Biochemist: What are we starting from?

Structural biologist: An antibody Fv against a DUF982 domain-containing protein from Mesorhizobium waimense. All structures and binding effects here are computed, and only experiments could confirm them.

Biochemist: Here are the sequences.

Target: MPKSIYDRGLLKPPDIARLQRVFDEACQRREAHPESAEAREIALTLLALHNAGMVEEDMLMEAVGFRRLDSKSA

Starting Fv: VH: QVQLQQPGAELVKPGASVKMSCKASGYDITKYLLTWVKQRPGQGLEWIGDILPLFPYINYNEKFKSKATLTVDTSSSTAYMQLRSLTSEDSAVYYCARTKTGDGESDDDRDYWGQGTSVTVSS VL: DIVLTQSPVSLAVSLGQRATISCRASESVIDEDEDLLYWYQQKPGQAPKLLIYRASNLESGIPARFSGSGSRTDFTLTIHPVEADDVATYYCQQYLSPPLTFGGGTKLEIK

Predicted complex (target, then binder):
Amino acid sequence: MPKSIYDRGLLKPPDIARLQRVFDEACQRREAHPESAEAREIALTLLALHNAGMVEEDMLMEAVGFRRLDSKSA
Amino acid sequence: QVQLQQPGAELVKPGASVKMSCKASGYDITKYLLTWVKQRPGQGLEWIGDILPLFPYINYNEKFKSKATLTVDTSSSTAYMQLRSLTSEDSAVYYCARTKTGDGESDDDRDYWGQGTSVTVSS
Amino acid sequence: DIVLTQSPVSLAVSLGQRATISCRASESVIDEDEDLLYWYQQKPGQAPKLLIYRASNLESGIPARFSGSGSRTDFTLTIHPVEADDVATYYCQQYLSPPLTFGGGTKLEIK
């Protein structure tokens, strides 16, 4: 479930723990070194998703857990 | 072994600024929440703010937004808090802490504290 | 702001007896079925040390004679049996909503 608009931007200890777990797992699945540009993109994406109200761990993992192919076709 | 190392004391004049360090060893300072806490002599604890460089994330107690600035220098594994426009009300011990955020699943999810920096603002 | 009111302000307990410390929050501190309420011990001249996280979970390395209970607004730290090493000030803190406030503290002494 998304969090209420009044919770956006706030990281409580459970939020931080959840984002850290997803970050670590996503980096492992995508074979992204923690200091890499890809890892930085994962971290920024997770914070943006949290700020948009996404708090479900499995939804966060679906959003960042797989390497994306750069494509201009539609 | 996680350690947070703080200088023991700072003596400063009213109106000046002080920038105090919190040097982290034994872990990656960018991945964990670091919290700053104020304690006036003989008084309770007061939360100043949190910083977590990974995302990045910083959260201030509104009371301290115009007083304190939190930063992290990742190359030296050192967090800093700068206090400005010092008054006698700022005389206190200031702690940095790595704050436990998880639910106990991981052995590395533990609470660690520096020993505090005693700031004295002399008149 | 969520105000945490601790009682008593101080207490003296005989060795081997039970100490009970109360923390009452002005608003519920529950988030997704977890009470974001934490207990710390601070001995004179030392940094605080975490005892209990999320109201009732014992931190690693803390003796089992410490326990936490309660939910939403009313929380209790219990020390049983009290030992000489427990002379300290105890603080609750809530992590639900900034500012992340502490209780005023409860000083435990041995009588």

How does it sit?

Structural biologist: I number sequentially along the target, heavy chain (HC) and light chain (LC). In CDR-H2, HC L54 and F55 cover a hydrophobic patch formed by target L19, F23, A43, L46 and L47, while HC Y57 hydrogen-bonds to the target L11 backbone. HC L33, L52 and T101 surround target I16, and HC K31 pairs with target D24. The LC meets target L10 and K12 to P14.

Biochemist: Might the HC L33R/LC Y38W variant bind more poorly?

Structural biologist: Yes, far poorer binding is expected. HC L33 in CDR-H1 rests against target I16, and LC Y38 in CDR-L1 grazes target P13. The variant has no reliable pose. A charge beside isoleucine or a bulkier ring could each be responsible.

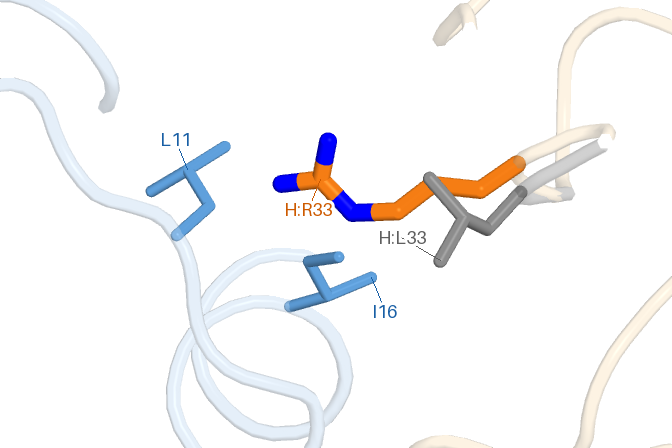
HC L33R laid onto the parent pose near target L11 and I16, with the old side chain gray, the new one orange and target residues blue. Each close-up shows one of several predicted models, with close polar atoms joined by dashes; a bond that most other predictions lack is treated as absent in the text.

Biochemist: LC Y38H/R54A would impair recognition. True?

Structural biologist: True, severely, according to the prediction. LC R54 in CDR-L2 lies against target P14, beside the P13 that LC Y38 brushes. Both side chains shrink, perhaps leaving those prolines less covered, but no trustworthy pose emerges to show it.

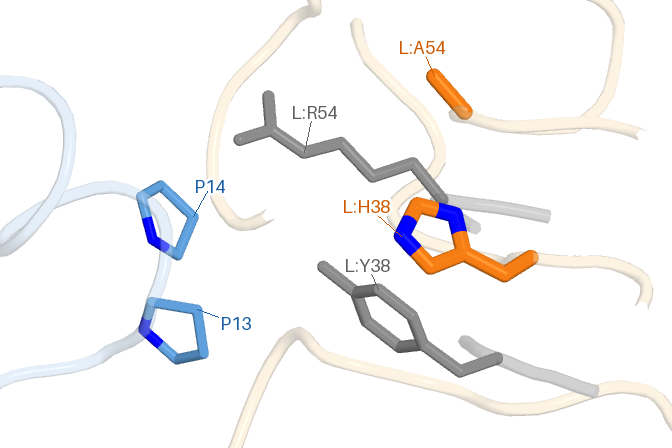
LC Y38H/R54A with target P13 and P14.

Biochemist: Does HC L54Y/LC E32R enhance binding?

Structural biologist: No, predicted binding falls. HC L54 contacts target F23 and A43, with a backbone hydrogen bond to R40. Tyrosine keeps F23 but reaches toward target P34 and E35, bonding to E35. LC R32 in CDR-L1, where glutamate only skims target V55, forms a salt bridge with target D15 but approaches the positive K12 and R18. The pose shifts, breaking the bonds from HC K31 to target Q20 and HC Y57 to target L11. The new contacts apparently don't compensate.

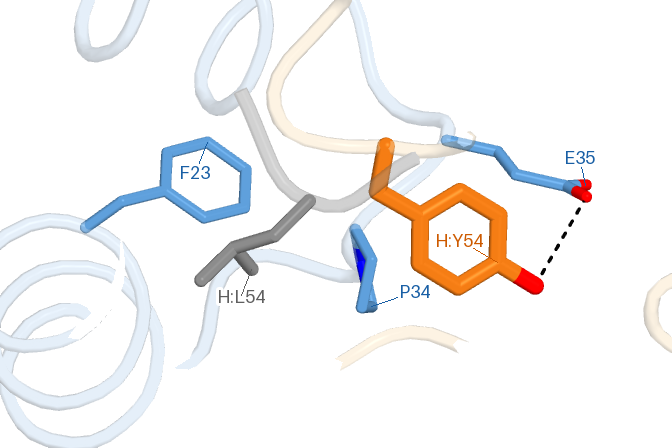
HC L54Y with target F23, P34 and E35, the parent laid onto the new pose.

Biochemist: Should LC Y38M bind worse than the parent sequence?

Structural biologist: Yes, it should be much worse. Methionine makes no stable target contact and the Fv shifts, pulling LC D31 and L36 off target K12, and HC T101 off target I16. The tyrosine's light touch on P13 hardly explains that, so I suspect it supports the surrounding loops. Its loss might also underlie the two earlier poor results at this position.

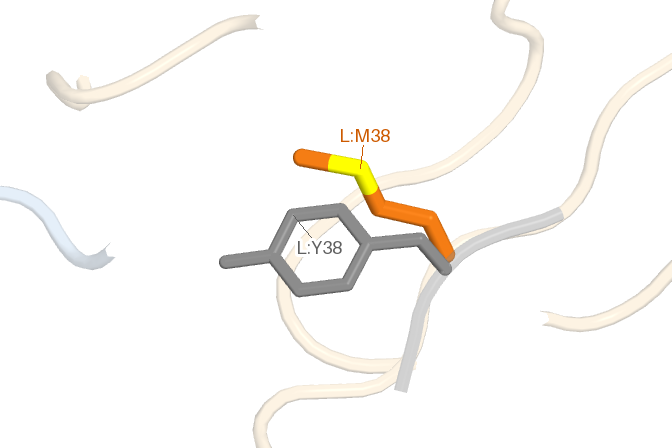
LC Y38M, the parent laid onto the new pose, with no target residue close enough to draw.

Biochemist: Does HC F55Y make it bind better?

Structural biologist: Yes, predicted binding goes up. Phenylalanine sits among target L19, A43, L46 and L47. Tyrosine keeps all but L46, and adds both packing and a hydrogen bond with target Q20. It plausibly suits a greasy patch with a polar rim. This variant becomes the parent sequence.

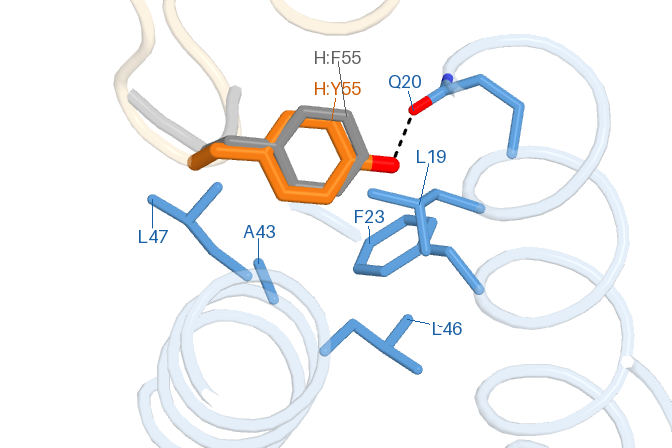
HC F55Y with target L19, Q20, F23, A43, L46 and L47.

Biochemist: Might HC Y55R/LC L36Y bind more poorly?

Structural biologist: Yes, a large loss is expected, with no dependable pose. Arginine would bring a charge into the patch that HC Y55 fills, and tyrosine might crowd target K12 and P14, where LC L36 of CDR-L1 sits. I can't apportion the effect.

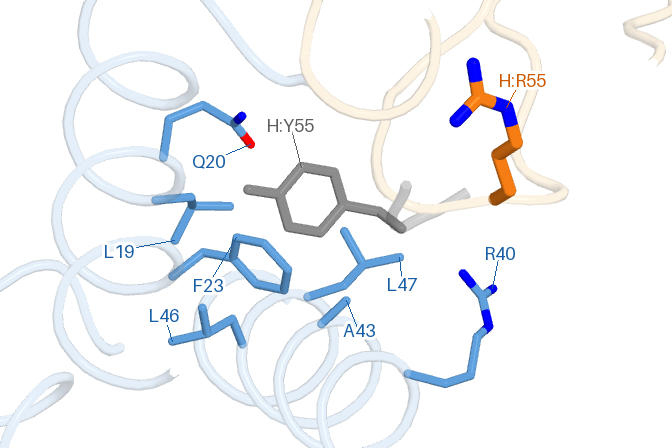
HC Y55R laid onto the parent pose near target L19, Q20, A43 and L47.

Biochemist: Would HC L52E/LC R54Y impair recognition?

Structural biologist: Yes, the prediction is weaker recognition. LC Y54 fits against target P13 and P14 more closely than the parent's arginine. But HC E52 only grazes target I16 and Q20, where leucine presses on I16, and HC K31 and Y55 both lose their bonds to Q20. A carboxylate beside isoleucine seems the likelier cause, though it isn't tested alone.

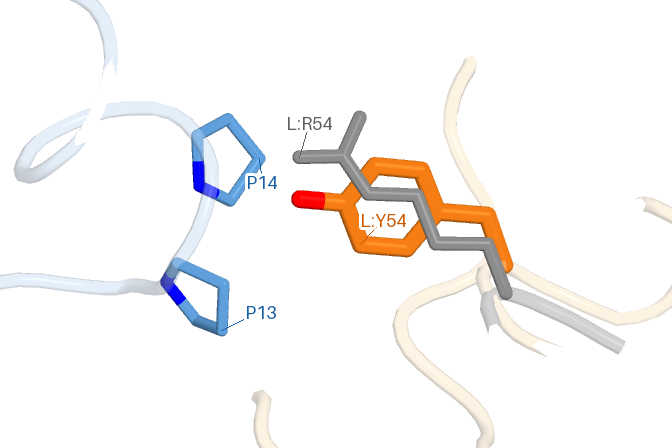
LC R54Y with target P13 and P14.

Biochemist: Does HC L33N/Y57F enhance binding?

Structural biologist: No, computed binding drops sharply, and the pose is uncertain. Asparagine offers target I16 less hydrophobic surface than leucine, while phenylalanine lacks the hydroxyl for bonding to the target L11 backbone. Either could matter.

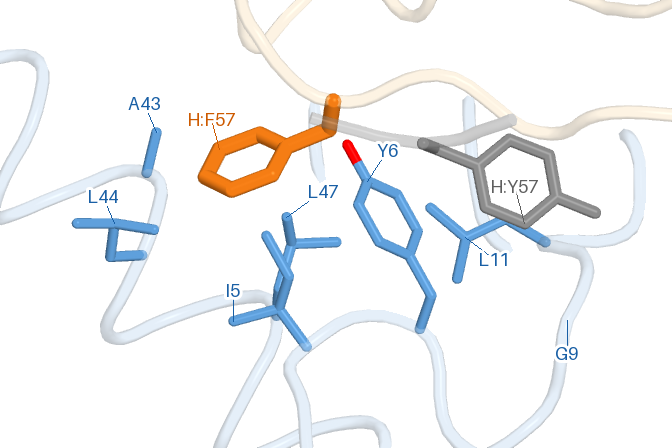
HC Y57F with target residues including Y6, G9, L11 and L47.

Biochemist: Should HC Y57L alone bind worse than the parent sequence?

Structural biologist: Yes, it should be far worse. Leucine still touches target L11 but cannot hydrogen-bond to its backbone. The pose moves, and HC Y55 loses target L19 and Q20. I infer that Y57 holds CDR-H2 in register, which hydrophobic contact alone may not do.

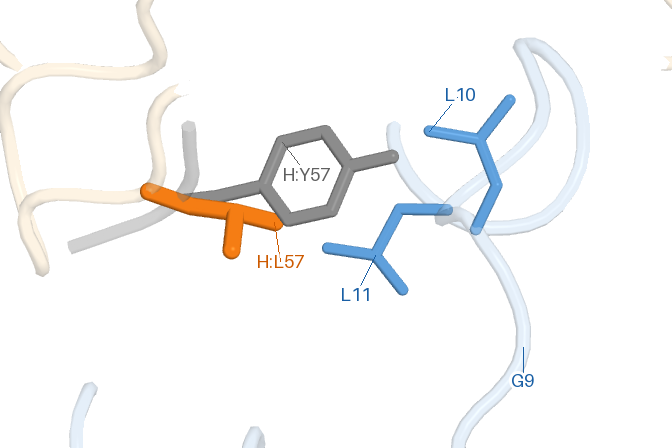
HC Y57L with target G9, L10 and L11.

Biochemist: Does HC N59H/LC P98S make it bind better?

Structural biologist: Yes, binding is predicted to rise. In CDR-H2, asparagine scarcely reaches target L10, whereas histidine lies against G9 and L10. LC S98 in CDR-L3 keeps proline's contact with L10, and LC L100 joins it. LC Y95 takes over target K12 from LC L96. The target loop looks better enclosed, and both substitutions enter the parent sequence.

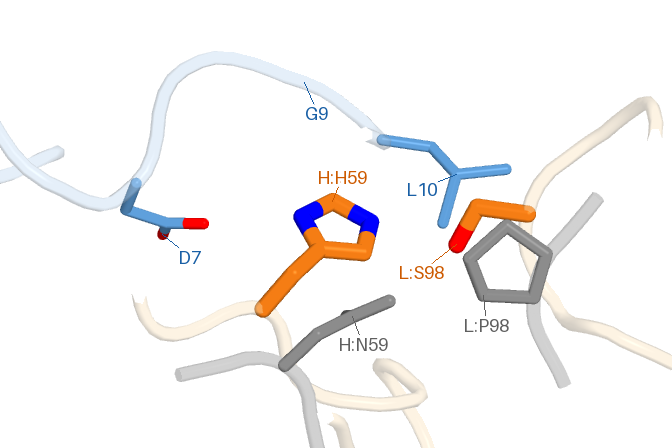
HC N59H/LC P98S with target D7, G9 and L10.

Biochemist: Might HC Y57R bind more poorly?

Structural biologist: Yes, poorer binding is expected. Arginine still contacts target L11, but its backbone hydrogen bond moves from L11 to G9. LC D31 gains a salt bridge with target K12, evidently not enough. Tyrosine's combination of a rigid ring and a well-placed donor seems to fit best.

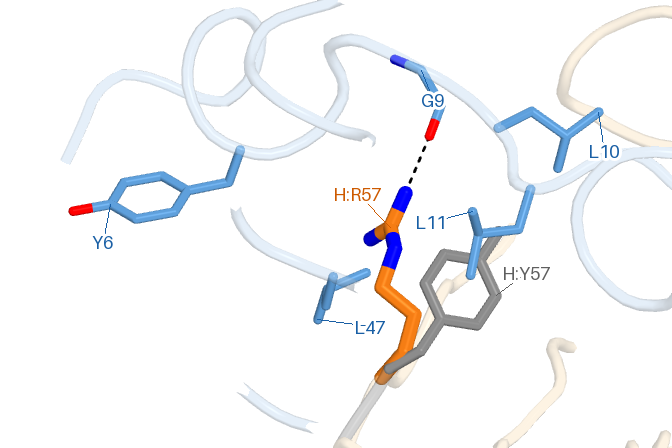
HC Y57R with target Y6, G9, L10, L11 and L47.

Biochemist: Reverting with HC H59N would impair recognition. True?

Structural biologist: True, in the model. Asparagine gives up target G9 and only brushes L10, and LC L100 loses L10 too. Since LC S98 stays, this isolates a contribution from histidine, probably through its broader ring.

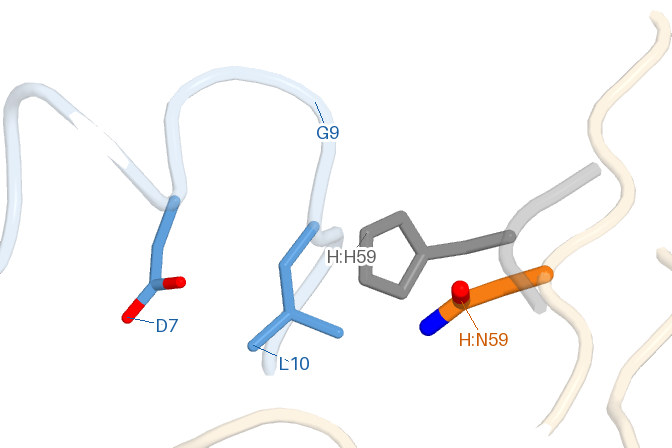
HC H59N with target D7, G9 and L10.

Biochemist: Does HC D28S/P56Y enhance binding?

Structural biologist: Yes, it is predicted to. In CDR-H1, aspartate has no lasting contact, while serine hydrogen-bonds to target E35, which aspartate might repel. In CDR-H2, tyrosine settles against target R40 and L44, which proline only skims. New backbone bonds link HC P53 to target R40 and HC Y55 to target L19. Neither substitution can take sole credit, and both join the parent sequence.

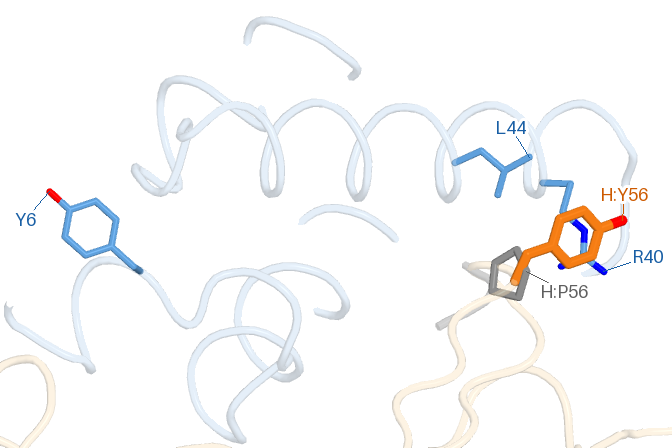
HC P56Y with target Y6, R40 and L44.

Biochemist: Should LC D31N/L100Y bind worse than the parent sequence?

Structural biologist: Yes, it should be worse. LC N31 in CDR-L1 loosens its contact with target K12 and lacks the complementary charge. LC Y100 in CDR-L3 leaves target L10 and merely grazes L11 and K12. HC H59 loses target G9, and LC Y95 loses L10. Lost attraction, added bulk or both may be disturbing the fit around this loop.

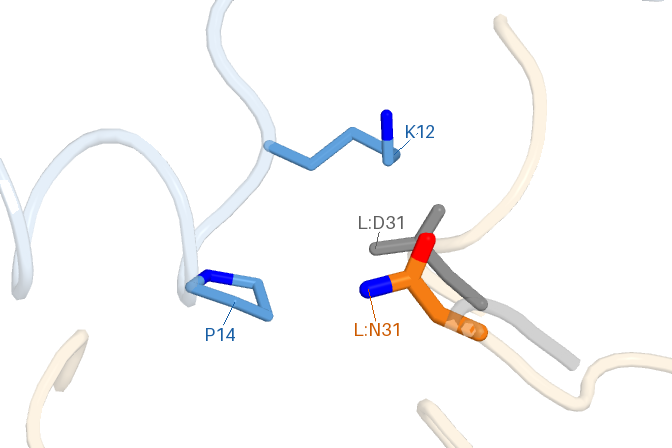
LC D31N with target K12 and P14.

Biochemist: Does HC Y56G/G102Y make it bind better?

Structural biologist: No, predicted binding stays about the same, so the parent sequence stands. Glycine gives up the packing against target R40 and L44, and HC P53 and L54 lose their bonds to R40. HC Y102 in CDR-H3 only brushes target P13 and A17. Meanwhile, HC Y55 gains target L46 and a bond to the Q20 backbone, and HC Y57 gains target L47. These changes may cancel, so Y56 isn't clearly essential.

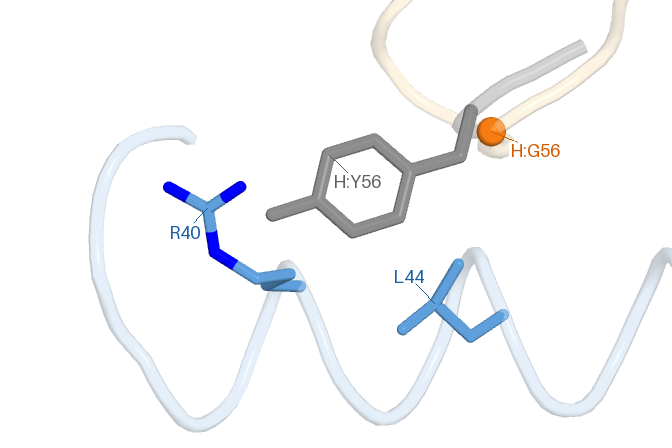
HC Y56G with target R40 and L44.

Biochemist: Which design is best overall?

Structural biologist: The one carrying HC D28S/F55Y/P56Y/N59H and LC P98S. It is predicted to bind far better than the start, with a confidently modelled interface.

Its sequence: VH: QVQLQQPGAELVKPGASVKMSCKASGYSITKYLLTWVKQRPGQGLEWIGDILPLYYYIHYNEKFKSKATLTVDTSSSTAYMQLRSLTSEDSAVYYCARTKTGDGESDDDRDYWGQGTSVTVSS VL: DIVLTQSPVSLAVSLGQRATISCRASESVIDEDEDLLYWYQQKPGQAPKLLIYRASNLESGIPARFSGSGSRTDFTLTIHPVEADDVATYYCQQYLSSPLTFGGGTKLEIK

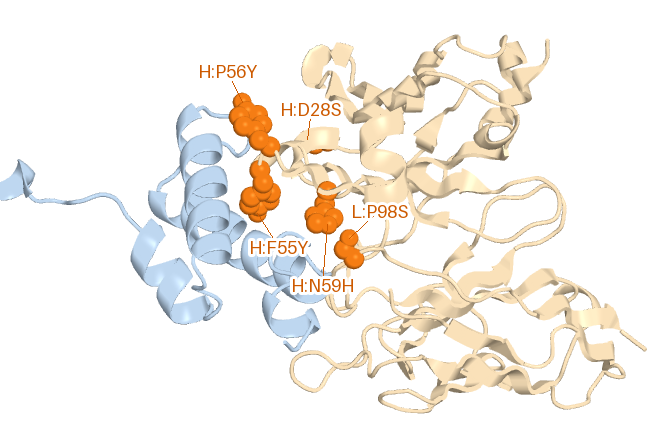
The final complex, with the target pale blue, the binder pale orange and side chains that differ from the start as orange spheres.

Biochemist: So what does this target want from a binder?

Structural biologist: The predictions favor a CDR-H2 whose rings both pack and hydrogen-bond: HC Y55 at target L19 and Q20, Y57 at target L11, and H59 at target G9 and L10. They also favor keeping LC Y38, despite its scant contact.

Evidence from paired substitutions is softer. It favors leucines at HC 33 and 52 against target I16, at HC 54 against F23 and A43, and at LC 36 and 100 beside the L10 to P14 stretch. It also supports LC D31 near target K12 and a small neutral HC 28 near target E35, with HC K31 retained opposite target D24. HC 56 appears more tolerant.

The predictions argue against putting charges on the hydrophobic surfaces, enlarging those leucines, or trading the hydrogen bonds of HC Y55 and Y57 for new contacts at the edges.